# A Nanobody on a Helix-and-Loop Surface: Reading the Edits

Our target is an antibiotic biosynthesis monooxygenase from an unclassified Bermanella, possibly one domain of it. The binder covers a patch made of two helix stretches and the loops beside them. Part of the patch is nonpolar, with leucine, isoleucine, alanine and proline; part is polar, with asparagines and exposed backbone; and acidic side chains are scattered across it.

Structures and binding outcomes alike are computed, from a model that scores predicted interfaces; nothing here is measured, and whether any design really binds is unknown.

Target sequence: MIKVIIERNIAEGLELNYSDAIRTTLKAVLEAPGYISSQSLTDIHRPNHRLIVINWTSVQAWEKWQSSEERKNALANITPILEGGEKITVAEVR

The binder is a nanobody, numbered here straight along its chain rather than by an antibody scheme.

Starting binder sequence: QVQLVESGGGLVQAGDSLRLSCAASGRTISDLAIAWFRQAPGKEREFVAAIIVKLGPIYYADSVRGRFTISKDNAKNTVNLRMNSLKSEDTAIYYCAAVDASRLRRAARPSSYEYWGQGTQVTVSS

Modelled complex:
């Protein structure tokens, strides 16, 4: 089991757009092989700094999702409303 | 290589509706991301709404969400902005802007757009 941590900064005034896009993305990822669960977090001191922690069965399952057309399509809706890109950390549970 | 012409601005009362049109020439709008920005006197240009025309994603500034609707008309090669429940704070020059859909980043930033129209004035009296 691995954890994938995704960090994003939302453009000011587009927070509701992000909420909609995340809901749509979650619907797609729920069907991905090896997906276990996810948790959306908001940085208490920087509300537009958002984190997602995703549990996957393996690195290979995450990599298959990451390169999928489904993720590419979901990310295309999110990228235009971010400040900069996303930061992705793939971590092993010790 | 893309020309954009806005129309439909005018003077209206608070609570009224108004429809703006952005006519594109030189390219089909289906290749473009098209946005509306507005600029009130003494302020910076402010994002209003955007559409990635072919794929359909639509973005609204939170301040106009629920009141404004962006839509496309491929046959006329236009993008429209229907503005309902207008307020005095909506008074501004409204600009249409475009960029290749594949190159859209930071949709709310004016610097993300390559082509701009001349603007159309919207004035909302109380």
């Amino acid at each position: 089991m691995i954890k994938v941590i995704i960090e994003r900064n939302i453009a000011e005034g587009l927070e509701l757009n992000y909420s909609d896009a995340i809901r749509t993305t979650l619907k797609a990822v729920l069907e991905a092989p090896g997906y276990i669960s996810s948790q959306s977090l908001t940085d208490i001191h920087r509300p537009n700094h958002r984190l997602i922690v995703i549990n996957w069965t393996s690195v290979q399952a995450w990599e298959k999702w990451q390169s999928s057309e489904e993720r590419k399509n979901a990310l295309a809706n999110i990228t235009p409303i971010l400040e900069g890109g996303e930061k992705i950390t793939v971590a092993e549970v010790r | 290589q893309v020309q954009l012409v806005e129309s439909g601005g005018g003077l209206v009362q608070a609570g009224d509706s108004l429809r703006l049109s952005c006519a594109a020439s030189g390219r089909t709008i289906s290749d473009l991301a098209i946005a509306w920005f507005r600029q009130a006197p003494g302020k910076e240009r402010e994002f209003v709404a955007a559409i990635i025309v072919k794929l359909g994603p639509i973005y609204y500034a939170d301040s106009v969400r629920g009141r404004f609707t962006i839509s496309k008309d491929n046959a006329k090669n236009t993008v429209n902005l229907r503005m309902n429940s207008l307020k005095s704070e909506d008074t501004a020059i409204y600009y249409c802007a475009a960029v290749d859909a594949s190159r859209l980043r930071r949709a709310a930033r004016p610097s993300s757009y390559e082509y701009w129209g001349q603007g159309t004035q919207v004035t909302v009296s109380s």

In the starting model, framework residues hold one side of the patch. The binder's Asp62 and Arg65 bond to the target backbone around Gly13 to Leu16, Arg65 also forms a salt bridge with target Asp20, and Phe47 rests on Leu14. CDR2 brings Pro57 and Tyr59 to target Asn77, and Tyr59 reaches on to Pro80 and Ile81. CDR3 runs along the Pro80 loop, where Arg106 and Ala107 pair backbone to backbone with Pro80 and Arg109 forms a salt bridge with Glu83.

In each round, edits are made to the parent sequence, meaning the best design so far. Pause after the edits are named and make your guess.

## p.Tyr59Trp and p.Arg106Lys

This round edits CDR2 at 59 and CDR3 at 106. Predicted affinity is much higher, so both edits enter the parent sequence. Trp59 keeps Tyr59's hydrogen bond to the Asn77 backbone and its packing on Asn77, Pro80 and Ile81, and adds Asn17. Lys106 gives up the backbone pairing with Pro80, but its side chain now bonds to the backbone of Thr79, Leu82 and Gly84. The larger aromatic surface of tryptophan probably helps, though the two edits are not separated.

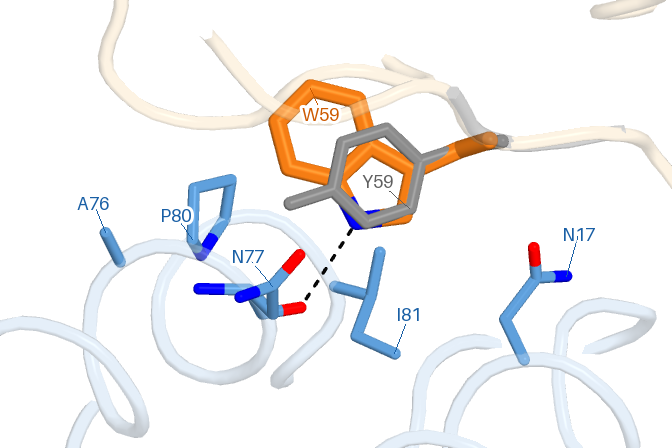
With the old side chain in gray, the new one in orange and the target in blue, this close-up shows p.Tyr59Trp near Asn17, Ala76, Asn77, Pro80 and Ile81. Dashes in these pictures mark polar contacts in a single prediction; the text follows the consensus of the predictions, so the two can differ.

## p.Arg105Leu and p.Ala107Asp

Both edits fall in CDR3. The calculation strongly disfavors the pair, and the parent sequence stays as it is. Before the change, Arg105 only grazes target Pro80, while Ala107 pairs with it through the backbone. Afterward the model settles on no reliable placement, so there are no new contacts to read. A likely factor is the charge that Asp107 brings to a spot facing nonpolar Pro80.

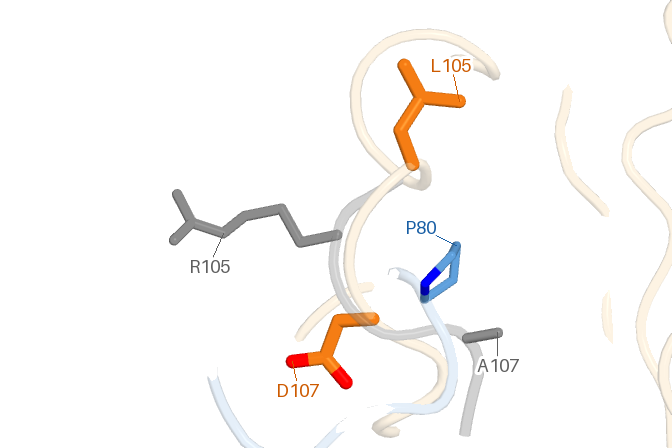
p.Ala107Asp and p.Arg105Leu are laid onto the earlier design's pose, beside target Pro80.

## p.Pro57Leu and p.Arg109Phe

One edit is in CDR2, the other in CDR3. Together they are predicted to destabilize the complex badly, and neither is kept. Leu57 shifts from Asn77 to Ala76. Phe109 replaces the salt bridge to Glu83 with packing against Ala11 and Glu83. Nearby, Lys106 loses its hydrogen bonds to the target backbone. A nonpolar ring is probably a poor partner for acidic Glu83, but the round does not isolate that edit.

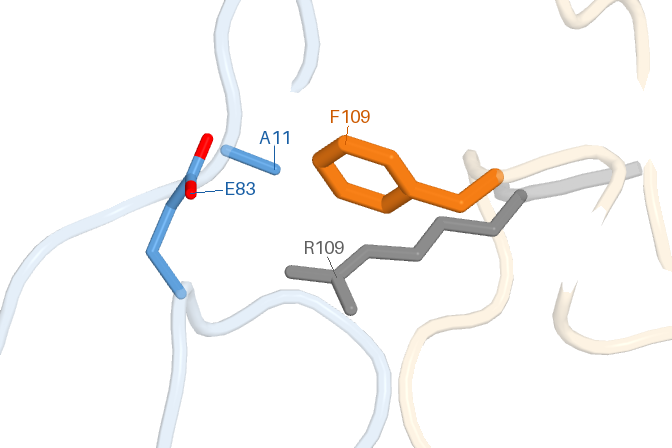
The close-up shows p.Arg109Phe with target residues Ala11 and Glu83.

## p.Ala107Gly and p.Ala108Ser

Two neighbors in CDR3 change here. Predicted affinity is lower, and the parent sequence is retained. Gly107 preserves the backbone pairing with Pro80, and Ser108 makes only fleeting contact with Ala11, Leu14, Pro80 and Glu83. The larger change is at a residue nobody edits: Trp59 turns toward Leu14 and loses its packing on Asn17 and Asn77, along with its bond to the Asn77 backbone. That loss may well account for the drop.

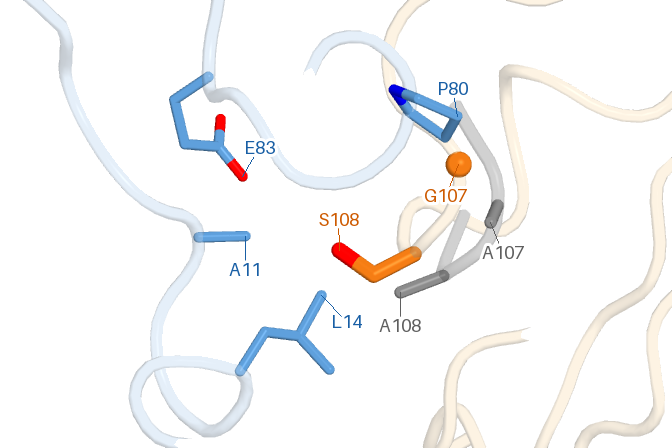
p.Ala108Ser and p.Ala107Gly appear with target Ala11, Leu14, Pro80 and Glu83.

## p.Ile58Leu, p.Ala107Ser and p.Arg109Leu

This round touches CDR2 once and CDR3 twice. The combination is computed to be highly unfavorable, and it is dropped. In the parent, Ile58 lightly touches Asn17, Ala107 pairs with Pro80 and Arg109 holds Glu83. The variant yields no trustworthy pose, so its contacts cannot explain the result. Leu109 cannot form a salt bridge with Glu83, which may contribute.

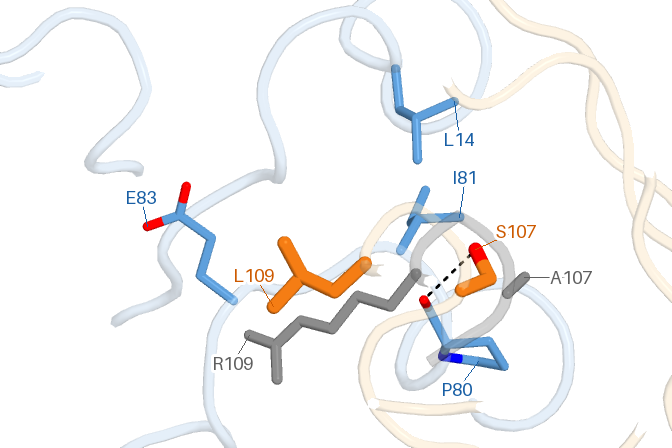
The close-up shows p.Ala107Ser and p.Arg109Leu around target Leu14, Pro80, Ile81 and Glu83.

## p.Pro57His, p.Trp59Gln and p.Arg105Leu

CDR2 takes two edits and CDR3 one. The set is predicted to be very harmful, and the parent sequence stands. Trp59 is the best-connected of the three residues beforehand, spanning Asn17, Asn77, Pro80 and Ile81. Glutamine is smaller and has no aromatic ring, so it probably cannot cover the same surface. The model gives no dependable position for the new side chains, and the edits cannot be ranked.

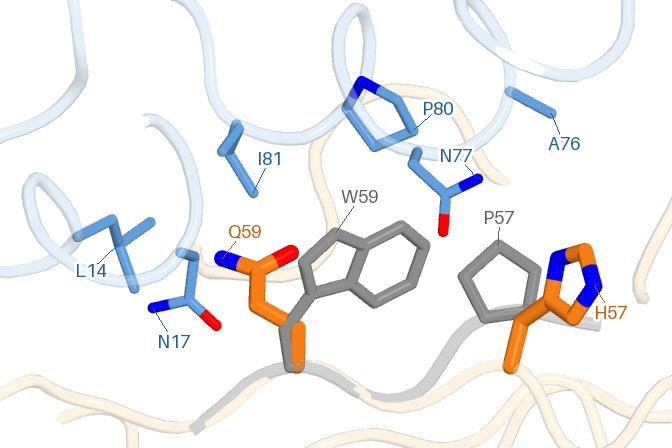
p.Trp59Gln and p.Pro57His are laid onto the earlier design's pose, near Leu14, Asn17, Ala76, Asn77, Pro80 and Ile81.

## p.Pro57Phe, p.Trp59Arg and p.Lys106Arg

Here the aromatic ring moves from position 59 to position 57, and Lys106 becomes arginine. Predicted affinity falls steeply, and the edits go no further. Arg59 is long but charged, a doubtful match for Pro80 and Ile81. Again the predicted placement is too uncertain to show what Phe57 or Arg106 would do.

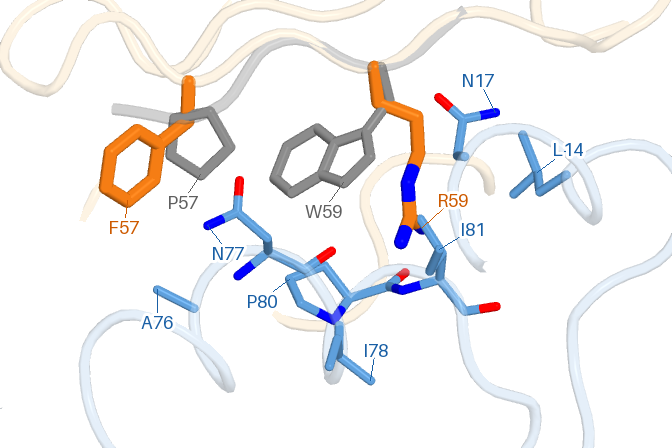
p.Trp59Arg and p.Pro57Phe are laid onto the earlier design's pose, near Leu14, Asn17, Ala76, Asn77, Ile78, Pro80 and Ile81.

## p.Ala107Val and p.Tyr113Trp

Both edits are in CDR3. The pair is favored by the calculation, and it joins the parent sequence. Val107 keeps the backbone pairing with Pro80 and adds side-chain packing on that same proline. Position 113 has no lasting target contact before or after. The extra nonpolar surface at 107 is the likelier source of the gain, although p.Tyr113Trp is never tested alone.

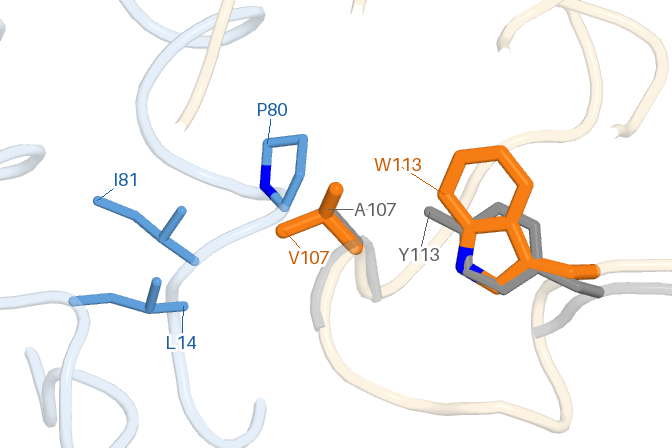
The close-up shows p.Ala107Val and p.Tyr113Trp with target Leu14, Pro80 and Ile81.

## p.Trp59Lys and p.Arg105Val

CDR2 and CDR3 each take one edit. The pair is predicted to destabilize the complex severely, so the parent sequence is unchanged. Lysine swaps a broad aromatic surface for a flexible charged chain, which probably suits Pro80 and Ile81 poorly. No confident arrangement emerges for either new residue, and Arg105 was only brushing Pro80 to begin with.

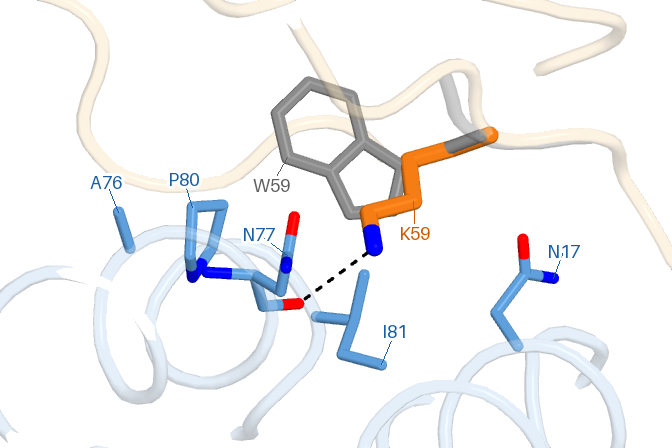
The close-up shows p.Trp59Lys near target Asn17, Ala76, Asn77, Pro80 and Ile81.

## p.Trp59Tyr, p.Lys106Arg and p.Val107Leu

Two positions return to their starting residues, while 107 takes a larger nonpolar one. Predicted affinity is far lower, and the parent sequence is kept. Tyr59 still bonds to the Asn77 backbone but packs only on Ile81. Arg106 regains the backbone pairing with Pro80 at the cost of lysine's side-chain bonds. Leu107 holds Pro80 and reaches Ile81, so the smaller aromatic surface at 59 is a more plausible culprit than 107, though this remains a guess.

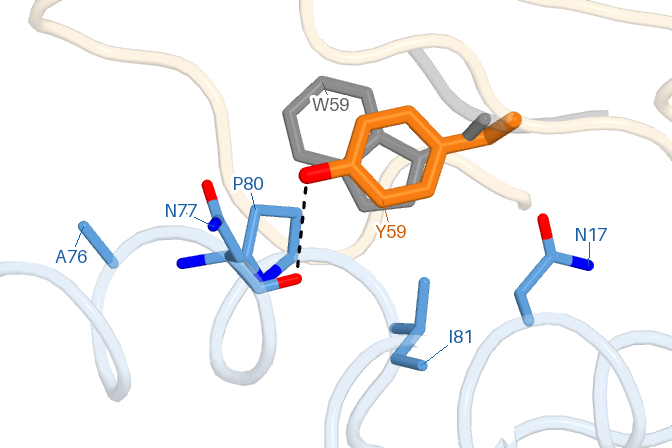
The close-up shows p.Trp59Tyr with target Asn17, Ala76, Asn77, Pro80 and Ile81.

## p.Pro57Leu and p.Arg109Asn

Leucine is tried again at 57, now with asparagine at 109. The calculation sees essentially no change, and the edits are not carried forward. Leu57 packs on Ala76. Asn109 loses the salt bridge to Glu83 and finds no steady replacement, while Lys106 drops its bonds to Thr79 and Leu82 and its packing on Pro80. These losses would suggest a penalty, and the contacts do not explain why none appears.

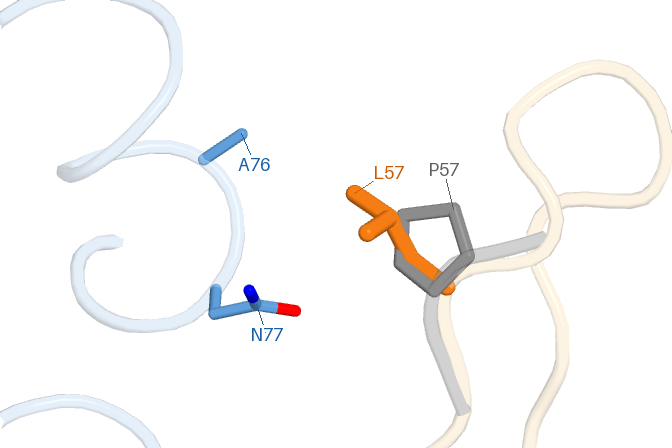
The close-up shows p.Pro57Leu with target Ala76 and Asn77.

## p.Ile58Lys and p.Trp59Met

Two adjacent CDR2 residues change. The pair is computed to be strongly unfavorable, and the parent sequence holds. Lys58 grazes Asn17 much as Ile58 did. Met59 still packs on Pro80 and Ile81 but loses Asn17, Asn77 and the bond to the Asn77 backbone. Methionine is nonpolar yet has no ring and no comparable hydrogen-bonding group, which probably matters here.

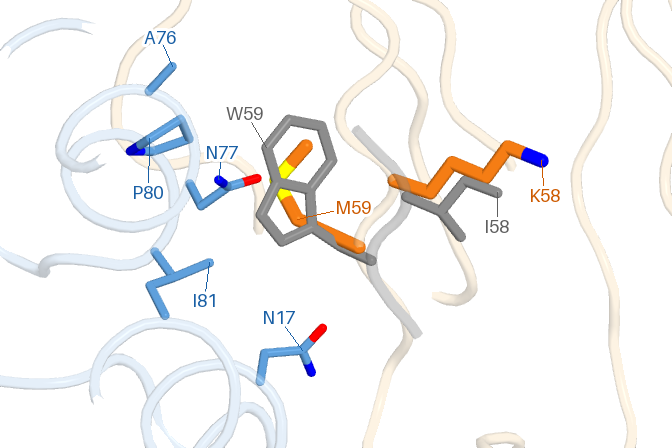
p.Trp59Met and p.Ile58Lys appear near target Asn17, Ala76, Asn77, Pro80 and Ile81.

## p.Pro57Glu, p.Arg105Ser and p.Lys106His

One CDR2 edit joins two in CDR3. Together they are predicted to be harmful, and they are set aside. Glu57 gains a hydrogen bond to Asn77, and His106 trades lysine's backbone bonds for one to Glu83. Ser105 touches Pro80 as lightly as arginine did. New hydrogen bonds evidently do not guarantee a better prediction, and the contacts do not show which edit costs most.

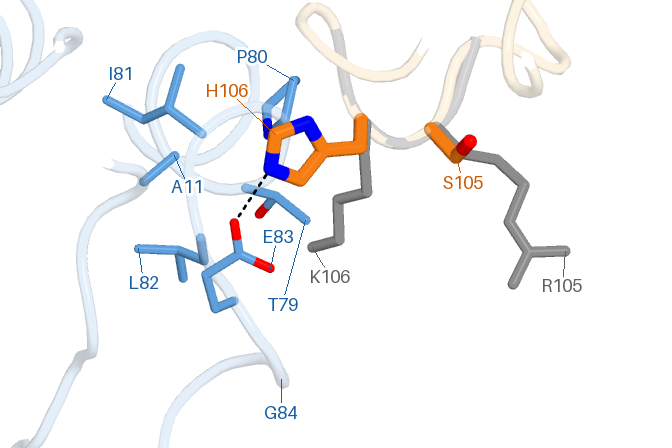
p.Lys106His and p.Arg105Ser appear with target Ala11, Thr79, Pro80, Ile81, Leu82, Glu83 and Gly84.

## p.Pro57Ala, p.Lys106Leu and p.Arg109Leu

This round trims position 57 and removes two positive charges from CDR3. The set is disfavored by the calculation, and the parent sequence remains. Ala57 touches Asn77 only lightly, as proline did. Leu106 loses the backbone bonds and merely skims Thr79, Pro80 and Leu82, while Leu109 has no lasting contact. Nonpolar side chains are probably a poor fit for this polar, acidic stretch.

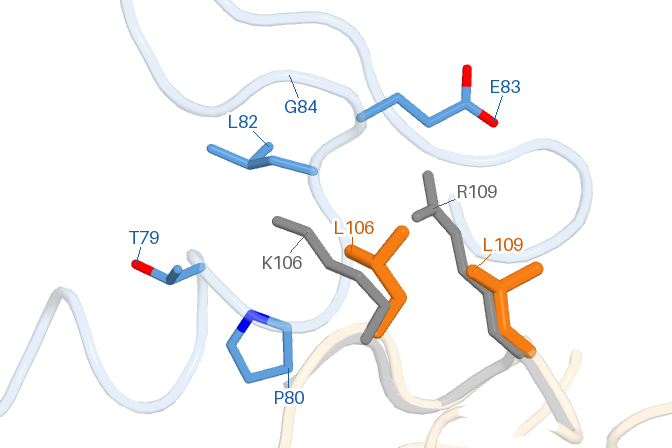
p.Lys106Leu and p.Arg109Leu appear with target Thr79, Pro80, Leu82, Glu83 and Gly84.

## p.Lys106His and p.Arg109Lys

Both CDR3 edits keep polar or charged character. They are predicted to be harmless, with no real gain, so the parent sequence is not replaced. His106 again bonds to Glu83 instead of the backbone, and Lys109 retains the salt bridge to Glu83. Val107 loses its packing on Pro80. Preserving the positive charge at 109 may help offset the losses.

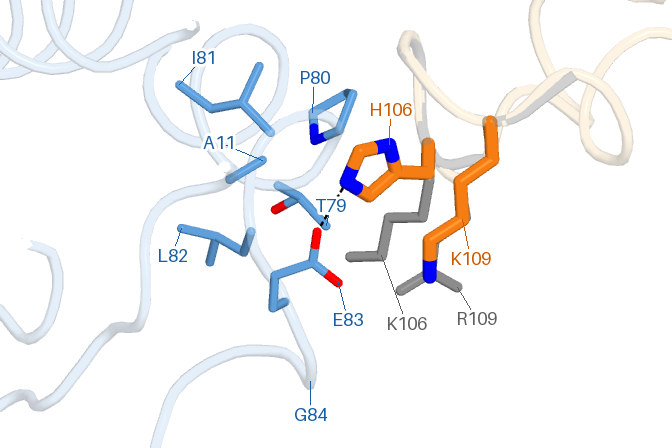
p.Lys106His and p.Arg109Lys appear with target Ala11, Thr79, Pro80, Ile81, Leu82, Glu83 and Gly84.

## p.Leu55Lys, p.Pro57Ile and p.Arg105Met

CDR2 takes two edits and CDR3 one. Predicted affinity is higher, and all three enter the parent sequence. Ile57 packs on both Ala76 and Asn77, where Pro57 barely reached Asn77. Lys55 has no steady target contact, and Met105 skims Pro80 as arginine did. The added nonpolar contact at 57 is the most visible reason, but the other edits may contribute.

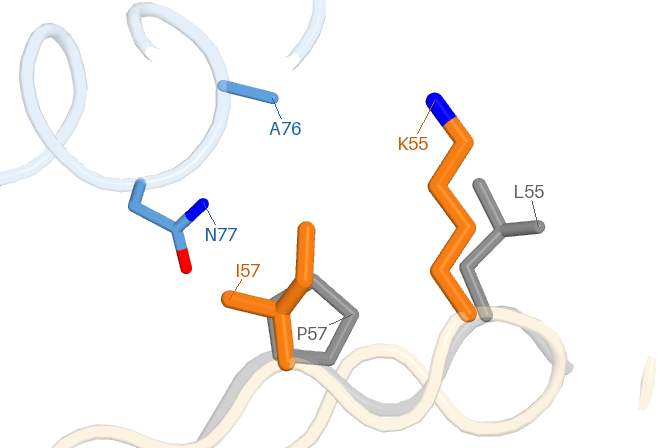
The close-up shows p.Pro57Ile and p.Leu55Lys near target Ala76 and Asn77.

## The overall best design

The parent sequence now stands as the overall best, with predicted affinity much higher than the starting design's.

Final binder sequence: QVQLVESGGGLVQAGDSLRLSCAASGRTISDLAIAWFRQAPGKEREFVAAIIVKKGIIWYADSVRGRFTISKDNAKNTVNLRMNSLKSEDTAIYYCAAVDASRLMKVARPSSWEYWGQGTQVTVSS

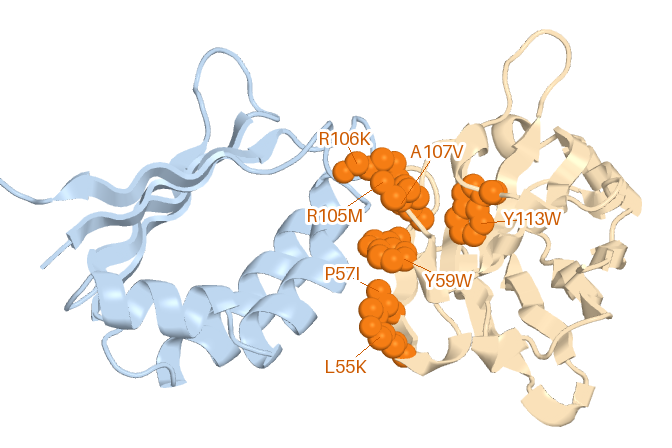
The whole final complex has the target in pale blue and the binder in pale orange, with side chains that differ from the start as orange spheres.

## What this target wants from a binder

The predictions favor a large aromatic side chain at 59, above all tryptophan, lying across Asn17, Asn77, Pro80 and Ile81. Tyrosine, methionine, glutamine, lysine and arginine all coincide with large predicted losses there, though always alongside other edits.

At 107, facing Pro80, a compact nonpolar residue such as valine looks best. Aspartate, serine and glycine all appear in disfavored sets; leucine remains unresolved. At 57, isoleucine beside Ala76 and Asn77 belongs to a favored set, whereas leucine is at best neutral.

Near Glu83, the predictions favor keeping 109 positive. Asparagine is tolerated in one pairing, so the salt bridge does not look essential, but leucine and phenylalanine appear only in losing sets. At 106, lysine suits the exposed backbone of Thr79, Leu82 and Gly84; histidine can be neutral, and leucine is best avoided.

Finally, the framework contacts of Phe47, Tyr60, Asp62 and Arg65 persist in the final model. They are never edited, so their importance is untested, and leaving them alone is the cautious choice.